The target is profilin from an unclassified Yarrowia.

Target sequence: MSEIAKALDAMLQDSGELSGAIAMRPDYLCIGARGCAVPKDASHFAEAEKLFDADGCVSIDFKDYLVTLQKGQGVIIGVYRPK

Starting nanobody, numbered sequentially: QVQLVESGGGSVQAGGSLRLSCAASGTSVRRLVVGWFRQAPGKEREGVAALLGSEGIAYYADSVKGRFTVSLDNAKNTVYLQMNSLKPEDTALYYCAARYYDPGTPSFFRDFDYWGQGTQVTVSA

The two are predicted to dock like this:
């Protein structure tokens, strides 16, 4: 948990264009959320499961943000950019 | 029970645009997740885009983001796929598909239950 939190904080610090970040398990249980991201967002992101491309990526037009999800080793990371 | 009819396919040169339609009957599209899938000869079918009808949330495969837009006309119970800046690799049979949205049950392993018969898109160089 704290390692995920540190990773999310670092991502937001490294980019001025990110408004939030979320980390989820492969079953879309939220394990960390920062900035504009809230844990409840994960339920909407689960609907993307069949749309991930071969690189493990999907983009979501989500409220006031463009959210990009990336699948990794045992984790799904979402980053939020203002539209 | 839910029926989906695609239209709008055709032939176009690279750089061109097409708009596909997915007309639904049997229920409101606001109750559905409506997805667009495509299959080129010799390749596996792949997801392209989807719309969560009740929330207006749109989902895009990375290969089409910025070029394709999904939208809803609630009065016509129809979901559109606007395809801009088309490339030869977009050539495929395009299907719309749907499932009921159930926010209490994650759908990450669920397949789409209802499928149209497909509409051909051909993009020439």
């Amino acid at each position: 948990m704290s390692e995920i939190a540190k990773a999310l904080d670092a991502m937001l610090q490294d980019s001025g264009e990110l408004s939030g970040a979320i980390a989820m398990r492969p079953d879309y249980l939220c394990i960390g959320a920062r900035g504009c991201a809230v844990p409840k967002d994960a339920s909407h992101f689960a609907e993307a499961e069949k749309l991930f491309d071969a690189d493990g990526c999907v983009s979501i037009d989500f409220k006031d943000y463009l959210v990009t999800l990336q699948k990794g080793q045992g984790v799904i990371i979402g980053v939020y950019r203002p539209k | 029970q839910v029926q989906l009819v695609e239209s709008g396919g055709g032939s176009v040169q690279a750089g061109g645009s097409l708009r596909l339609s997915c007309a639904a009957s049997g229920t409101s599209v606001r109750r559905l997740v409506v997805g667009w899938f495509r299959q080129a000869p010799g390749k596996e079918r792949e997801g392209v885009a989807a719309l969560l009808g009740s929330e207006g949330i749109a989902y895009y495969a990375d290969s089409v983001k910025g070029r394709f837009t999904v939208s809803l006309d609630n009065a016509k119970n129809t979901v559109y796929l606007q395809m801009n800046s088309l490339k030869p690799e977009d050539t495929a049979l395009y299907y719309c598909a749907a499932r009921y949205y159930d926010p209490g049950t994650p759908s990450f392993f669920r397949d789409f239950d209802y499928w149209g018969q497909g509409t051909q898109v051909t993009v020439s160089a």

All structures and binding outcomes described here were computed, not measured.

## Design 1: Y101H

The replacement Y101H, in the binder's CDR3, made predicted binding far weaker. Y101 had rested against target E47, and the histidine variant had no reliably modelled position on profilin. The smaller, more polar ring may have covered the glutamate less well. The starting nanobody remained the incumbent, the best design so far.

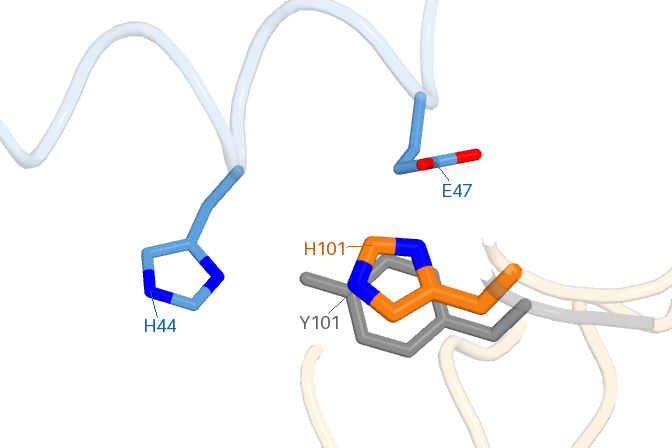
Y101H near target H44 and E47, with the old side chain gray, the new one orange and target residues blue. Each close-up shows one of several predicted models, with close polar atoms joined by dashes; the text follows the consensus of the predictions, so the two can differ.

## Design 2: L52Y

L52Y, in CDR2, brought a large predicted loss and was dropped. Binder L52 had only grazed target H44, yet tyrosine left the whole complex uncertain. A lightly contacting position can still be cramped, and the aromatic ring possibly did not fit.

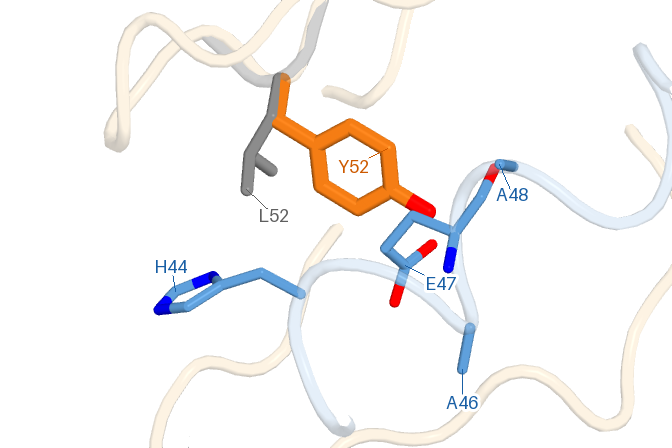
L52Y overlaid on the incumbent's pose, near target H44, A46, E47 and A48.

## Design 3: A58V

With A58V in CDR2, computed binding went down sharply. The backbone of binder A58 had hydrogen-bonded to that of D61, in a target strand, whereas the variant could not be placed convincingly. Valine retains the same backbone groups, so any harm was presumably indirect, perhaps through crowding by its branched side chain.

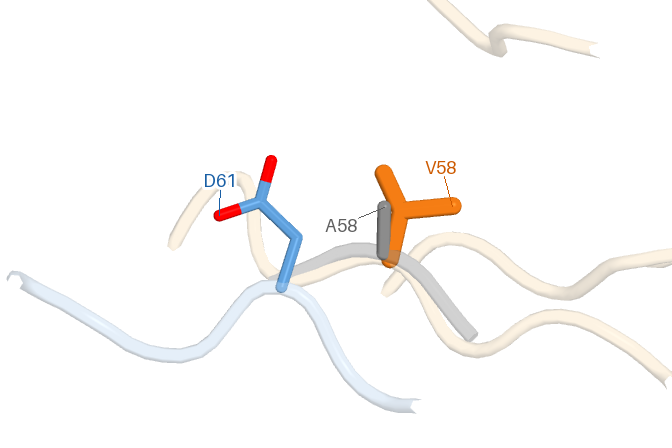
A58V overlaid on the incumbent's pose, beside target D61.

## Design 4: I57V and Y59W

Pairing I57V with Y59W in CDR2 was expected to give a far weaker binder. Binder I57 had lain against target H44 and F62. Binder Y59 had hydrogen-bonded to the target's H44 backbone while touching its E47, A48, L51 and I60. No dependable complex emerged. Valine offers less hydrophobic surface, and tryptophan adds bulk without a hydroxyl, so either could have been responsible.

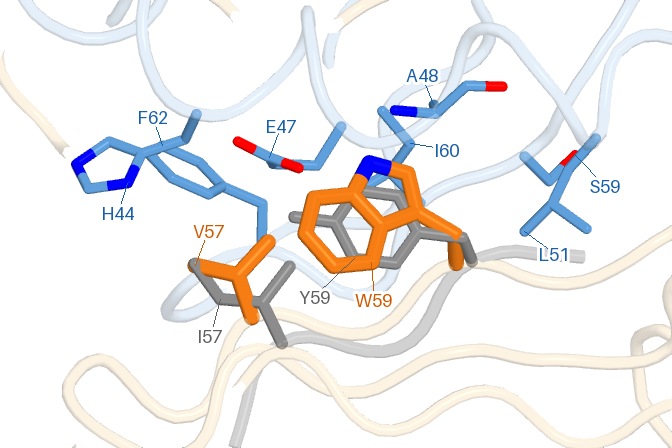
I57V and Y59W among target residues including H44, E47, L51 and F62.

## Design 5: S28T and R99G

Predicted binding was much weaker with S28T in CDR1 and R99G in CDR3. Binder S28 had made no lasting target contact, while R99 had formed a salt bridge with target E47. The variant's placement was unresolved. Losing that charge pair seemed the likelier cause, although the replacements were not tested separately.

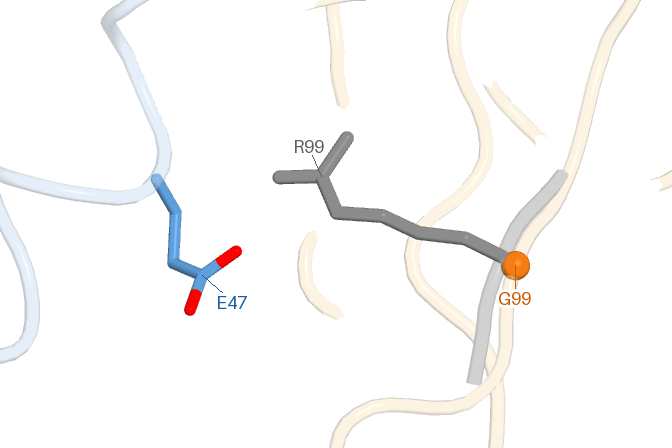
R99G superimposed on the incumbent's pose, beside target E47.

## Design 6: Y59Q

The CDR2 replacement Y59Q produced a large predicted loss, leaving no trustworthy binding geometry. Glutamine can donate a hydrogen bond, but its flexible chain probably could not reproduce the broad ring surface that tyrosine had presented to target A48, L51 and I60.

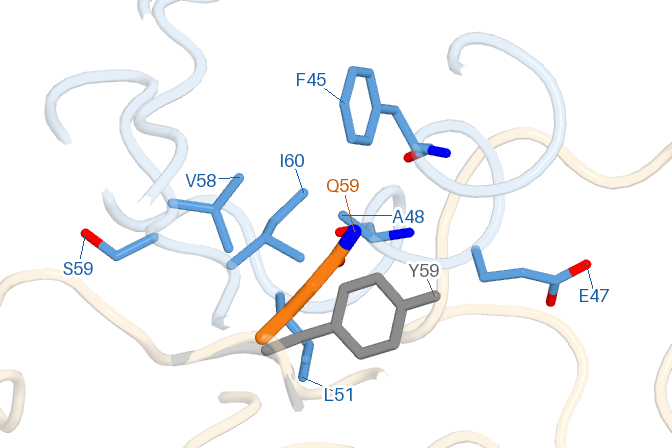
Y59Q overlaid on the incumbent's pose, near target residues including A48, L51 and I60.

## Design 7: Y59P

Computed binding also went far down with Y59P, and the nanobody's position became uncertain. Proline lacks the hydroxyl and reach needed for tyrosine's bond to target H44. It also constrains the backbone, which may have disturbed the flanking hydrogen bonds from binder A58 and Y60 to target D61 and S59.

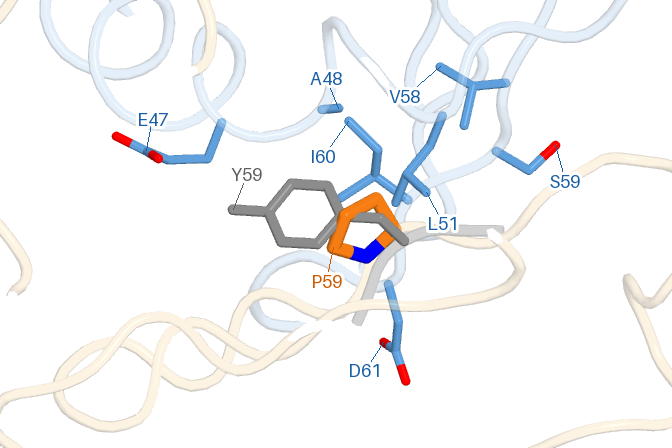
Y59P with target residues including L51, S59, I60 and D61.

## Design 8: F108L

F108L, in CDR3, was expected to make a much weaker binder. The phenylalanine had leaned on target D27, Y28 and E49, but the leucine variant yielded no credible complex. Leucine preserves hydrophobic character, so the difficulty may have been its particular shape.

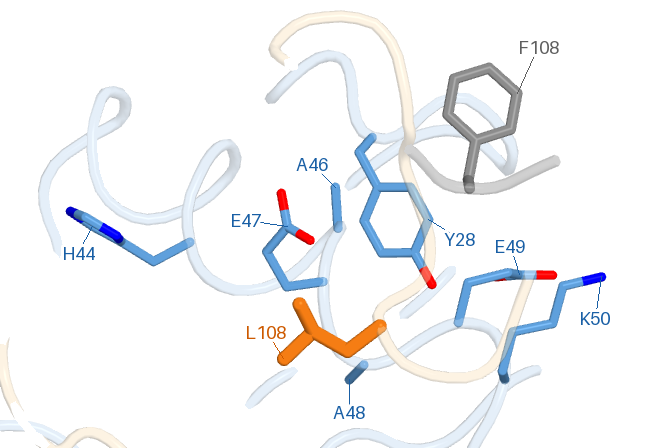
F108L superimposed on the incumbent's pose, near target residues including Y28 and E49.

## Design 9: F109W

A large predicted loss followed F109W in CDR3, so the starting nanobody was still the incumbent. Binder F109 had only brushed target K50, and the tryptophan variant could not be positioned reliably. That slight contact did not explain the loss.

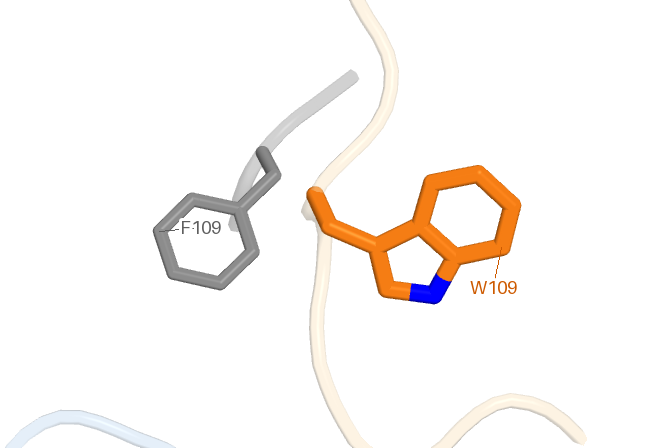
F109W, with no target residue close enough to be drawn.

## Design 10: D111E

D111E, in CDR3, made predicted binding stronger, and this design became the incumbent. Both the old aspartate and the new glutamate formed a salt bridge with target K50. Glutamate is one methylene longer, which may have let the same charge meet the lysine with less strain.

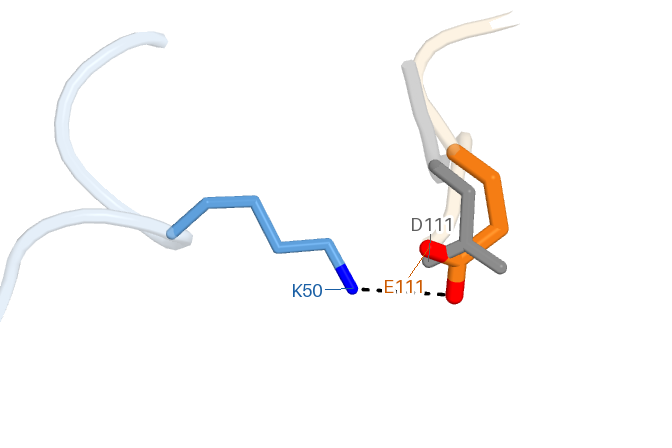
D111E beside target K50.

## Design 11: Y59N and R99N

Combining Y59N in CDR2 with R99N in CDR3 sent computed binding steeply down, with no well-defined complex. Asparagine is short and neutral, so it probably supplied neither the tyrosine's packing around target L51 and I60 nor the arginine's attraction to target E47. Their shares of the loss could not be separated.

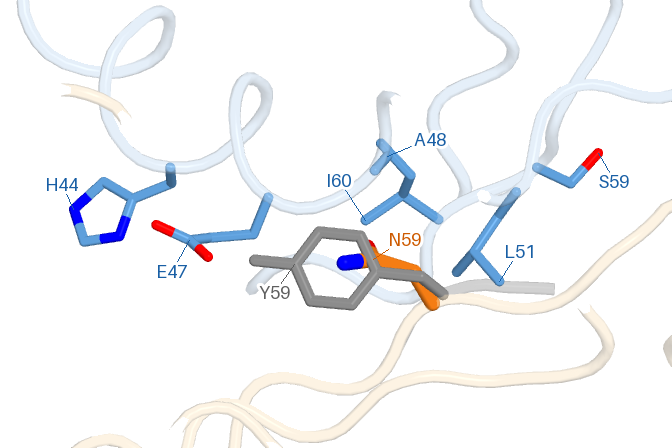
Y59N among target residues including H44, E47, L51 and I60.

## Design 12: V33I and F108V

V33I in CDR1 and F108V in CDR3 together gave a predicted gain, and both were carried forward. In the incumbent, binder V33 had scarcely reached target E47, whereas the longer isoleucine settled against it. Binder F108 had touched target D27 and Y28, while valine met Y28 and E49.

Fuller packing around target E47 may have helped, but neither replacement could be credited alone. Despite the earlier F108L result, binder position 108 did not need an aromatic ring in this background.

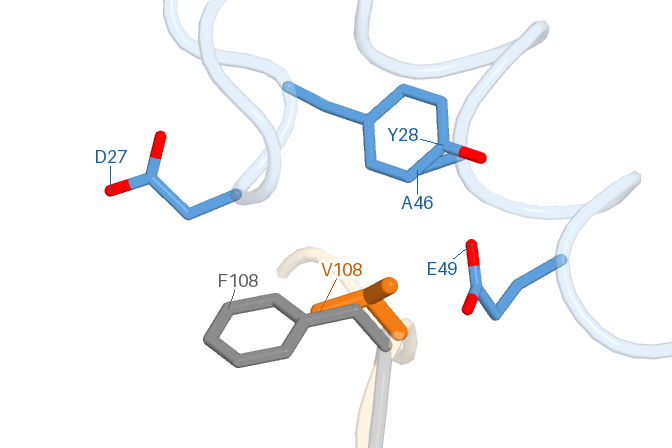
F108V near target D27, Y28, A46 and E49.

## Design 13: P106L and E111D

With P106L and E111D, both in CDR3, predicted binding was weaker, and neither was kept. Binder position 106 made no persistent target contact as proline or leucine, and position 111 retained its salt bridge to target K50. The result fit the earlier preference for glutamate's reach, though removing proline might also have loosened the loop.

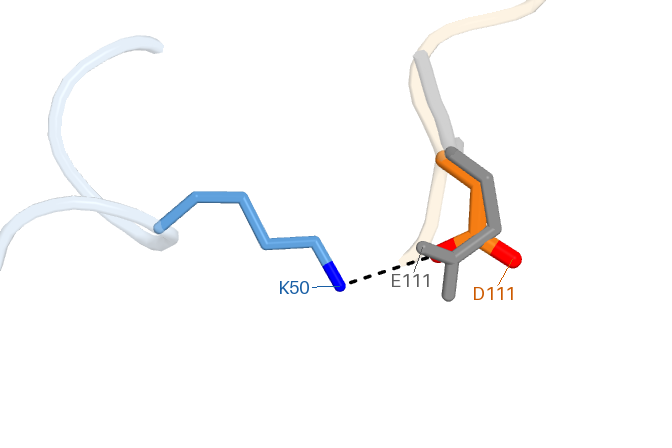
E111D beside target K50.

## Design 14: E55D and I57R

The CDR2 pair E55D and I57R caused a large predicted loss. Binder E55 had lightly touched target H44, and I57 had nestled against target H44 and F62. The variant had no clear placement. Putting charged arginine against those rings was a plausible cause, although shortening the acidic side chain could have contributed.

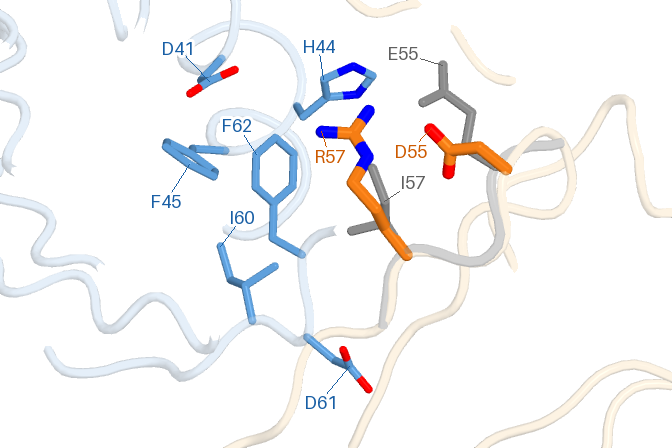
E55D and I57R overlaid on the incumbent's pose, near target residues including H44 and F62.

## Design 15: F112Y

Computed binding went up with F112Y in CDR3, making this design the incumbent. Both rings lay against target K50. Tyrosine's hydroxyl may have suited the polar surroundings of the lysine, but no new hydrogen bond to the target appeared, so the contacts left the gain unexplained.

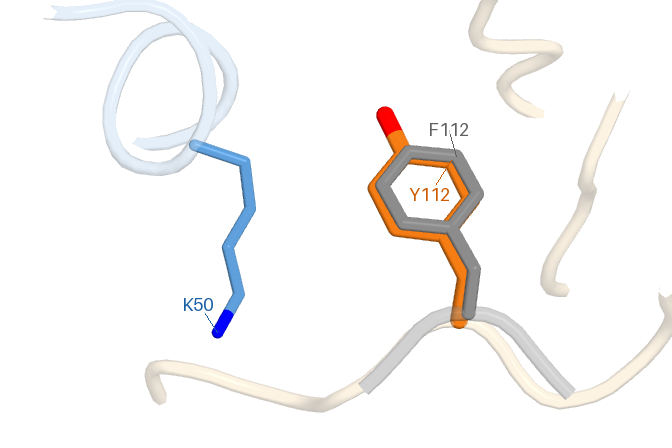
F112Y beside target K50.

## Design 16: Y101L and E111D

The design carrying Y101L and E111D in CDR3 was expected to be a far weaker binder. Binder Y101 had covered target E47 and binder E111 had paired with target K50, but the variant's arrangement was uncertain. Aspartate had supported that salt bridge in earlier designs, which suggested, without proving, that losing the tyrosine mattered more.

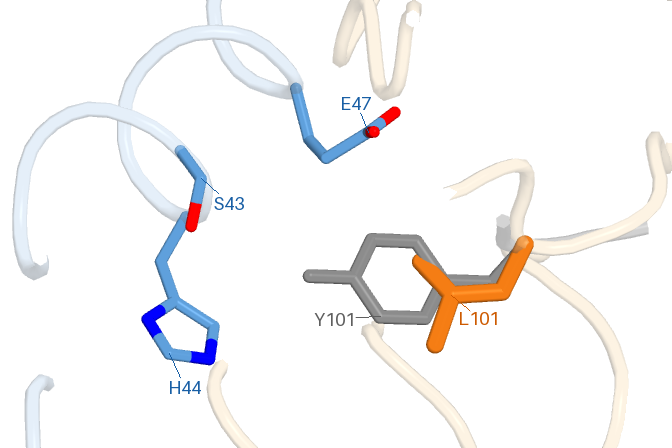
Y101L superimposed on the incumbent's pose, near target S43, H44 and E47.

## Design 17: P106Y

P106Y, in CDR3, left predicted binding essentially unchanged, and the incumbent stayed. Neither proline nor tyrosine engaged the target consistently, so the added ring apparently found little to do.

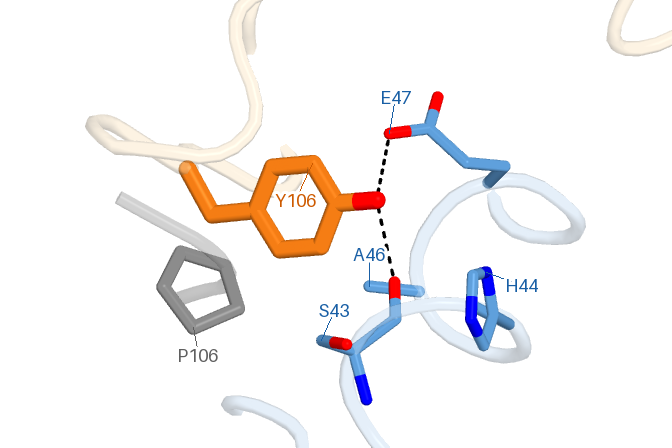
P106Y with target S43, H44, A46 and E47.

## What the target wants

The best overall was design 15, carrying V33I, F108V, D111E and F112Y, with predicted binding far stronger than at the start and a confidently modelled interface.

Final sequence: QVQLVESGGGSVQAGGSLRLSCAASGTSVRRLIVGWFRQAPGKEREGVAALLGSEGIAYYADSVKGRFTVSLDNAKNTVYLQMNSLKPEDTALYYCAARYYDPGTPSVFREYDYWGQGTQVTVSA

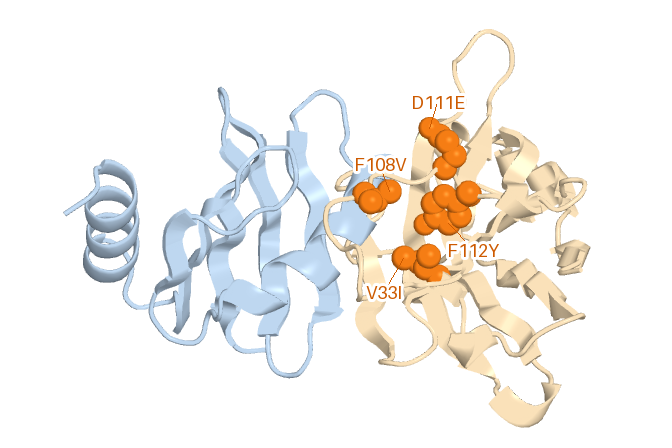
The final complex, with the target pale blue, the binder pale orange and side chains that differ from the start as orange spheres.

In CDR2, the predictions favored keeping binder Y59, whose ring and hydroxyl spanned the target's helix and strand, and hydrophobic I57 against target H44 and F62. Binder A58 and Y60 supplied backbone hydrogen bonds to the strand, with small alanine preferred over valine at 58.

Around two charged target residues, they favored an opposite charge supported by packing. Target E47 paired with binder R99, alongside I33 and Y101. Target K50 paired with binder E111, preferred over the shorter aspartate, alongside the aromatic F37 and Y112. Binder F109 rested on target E49 in the final model, where V108 was no longer a clear contact.

The predictions argued against replacing binder Y59 or Y101 and against enlarging positions 52, 58 or 109. They also cautioned against neutralizing R99 or charging position 57, though that evidence came only from paired replacements.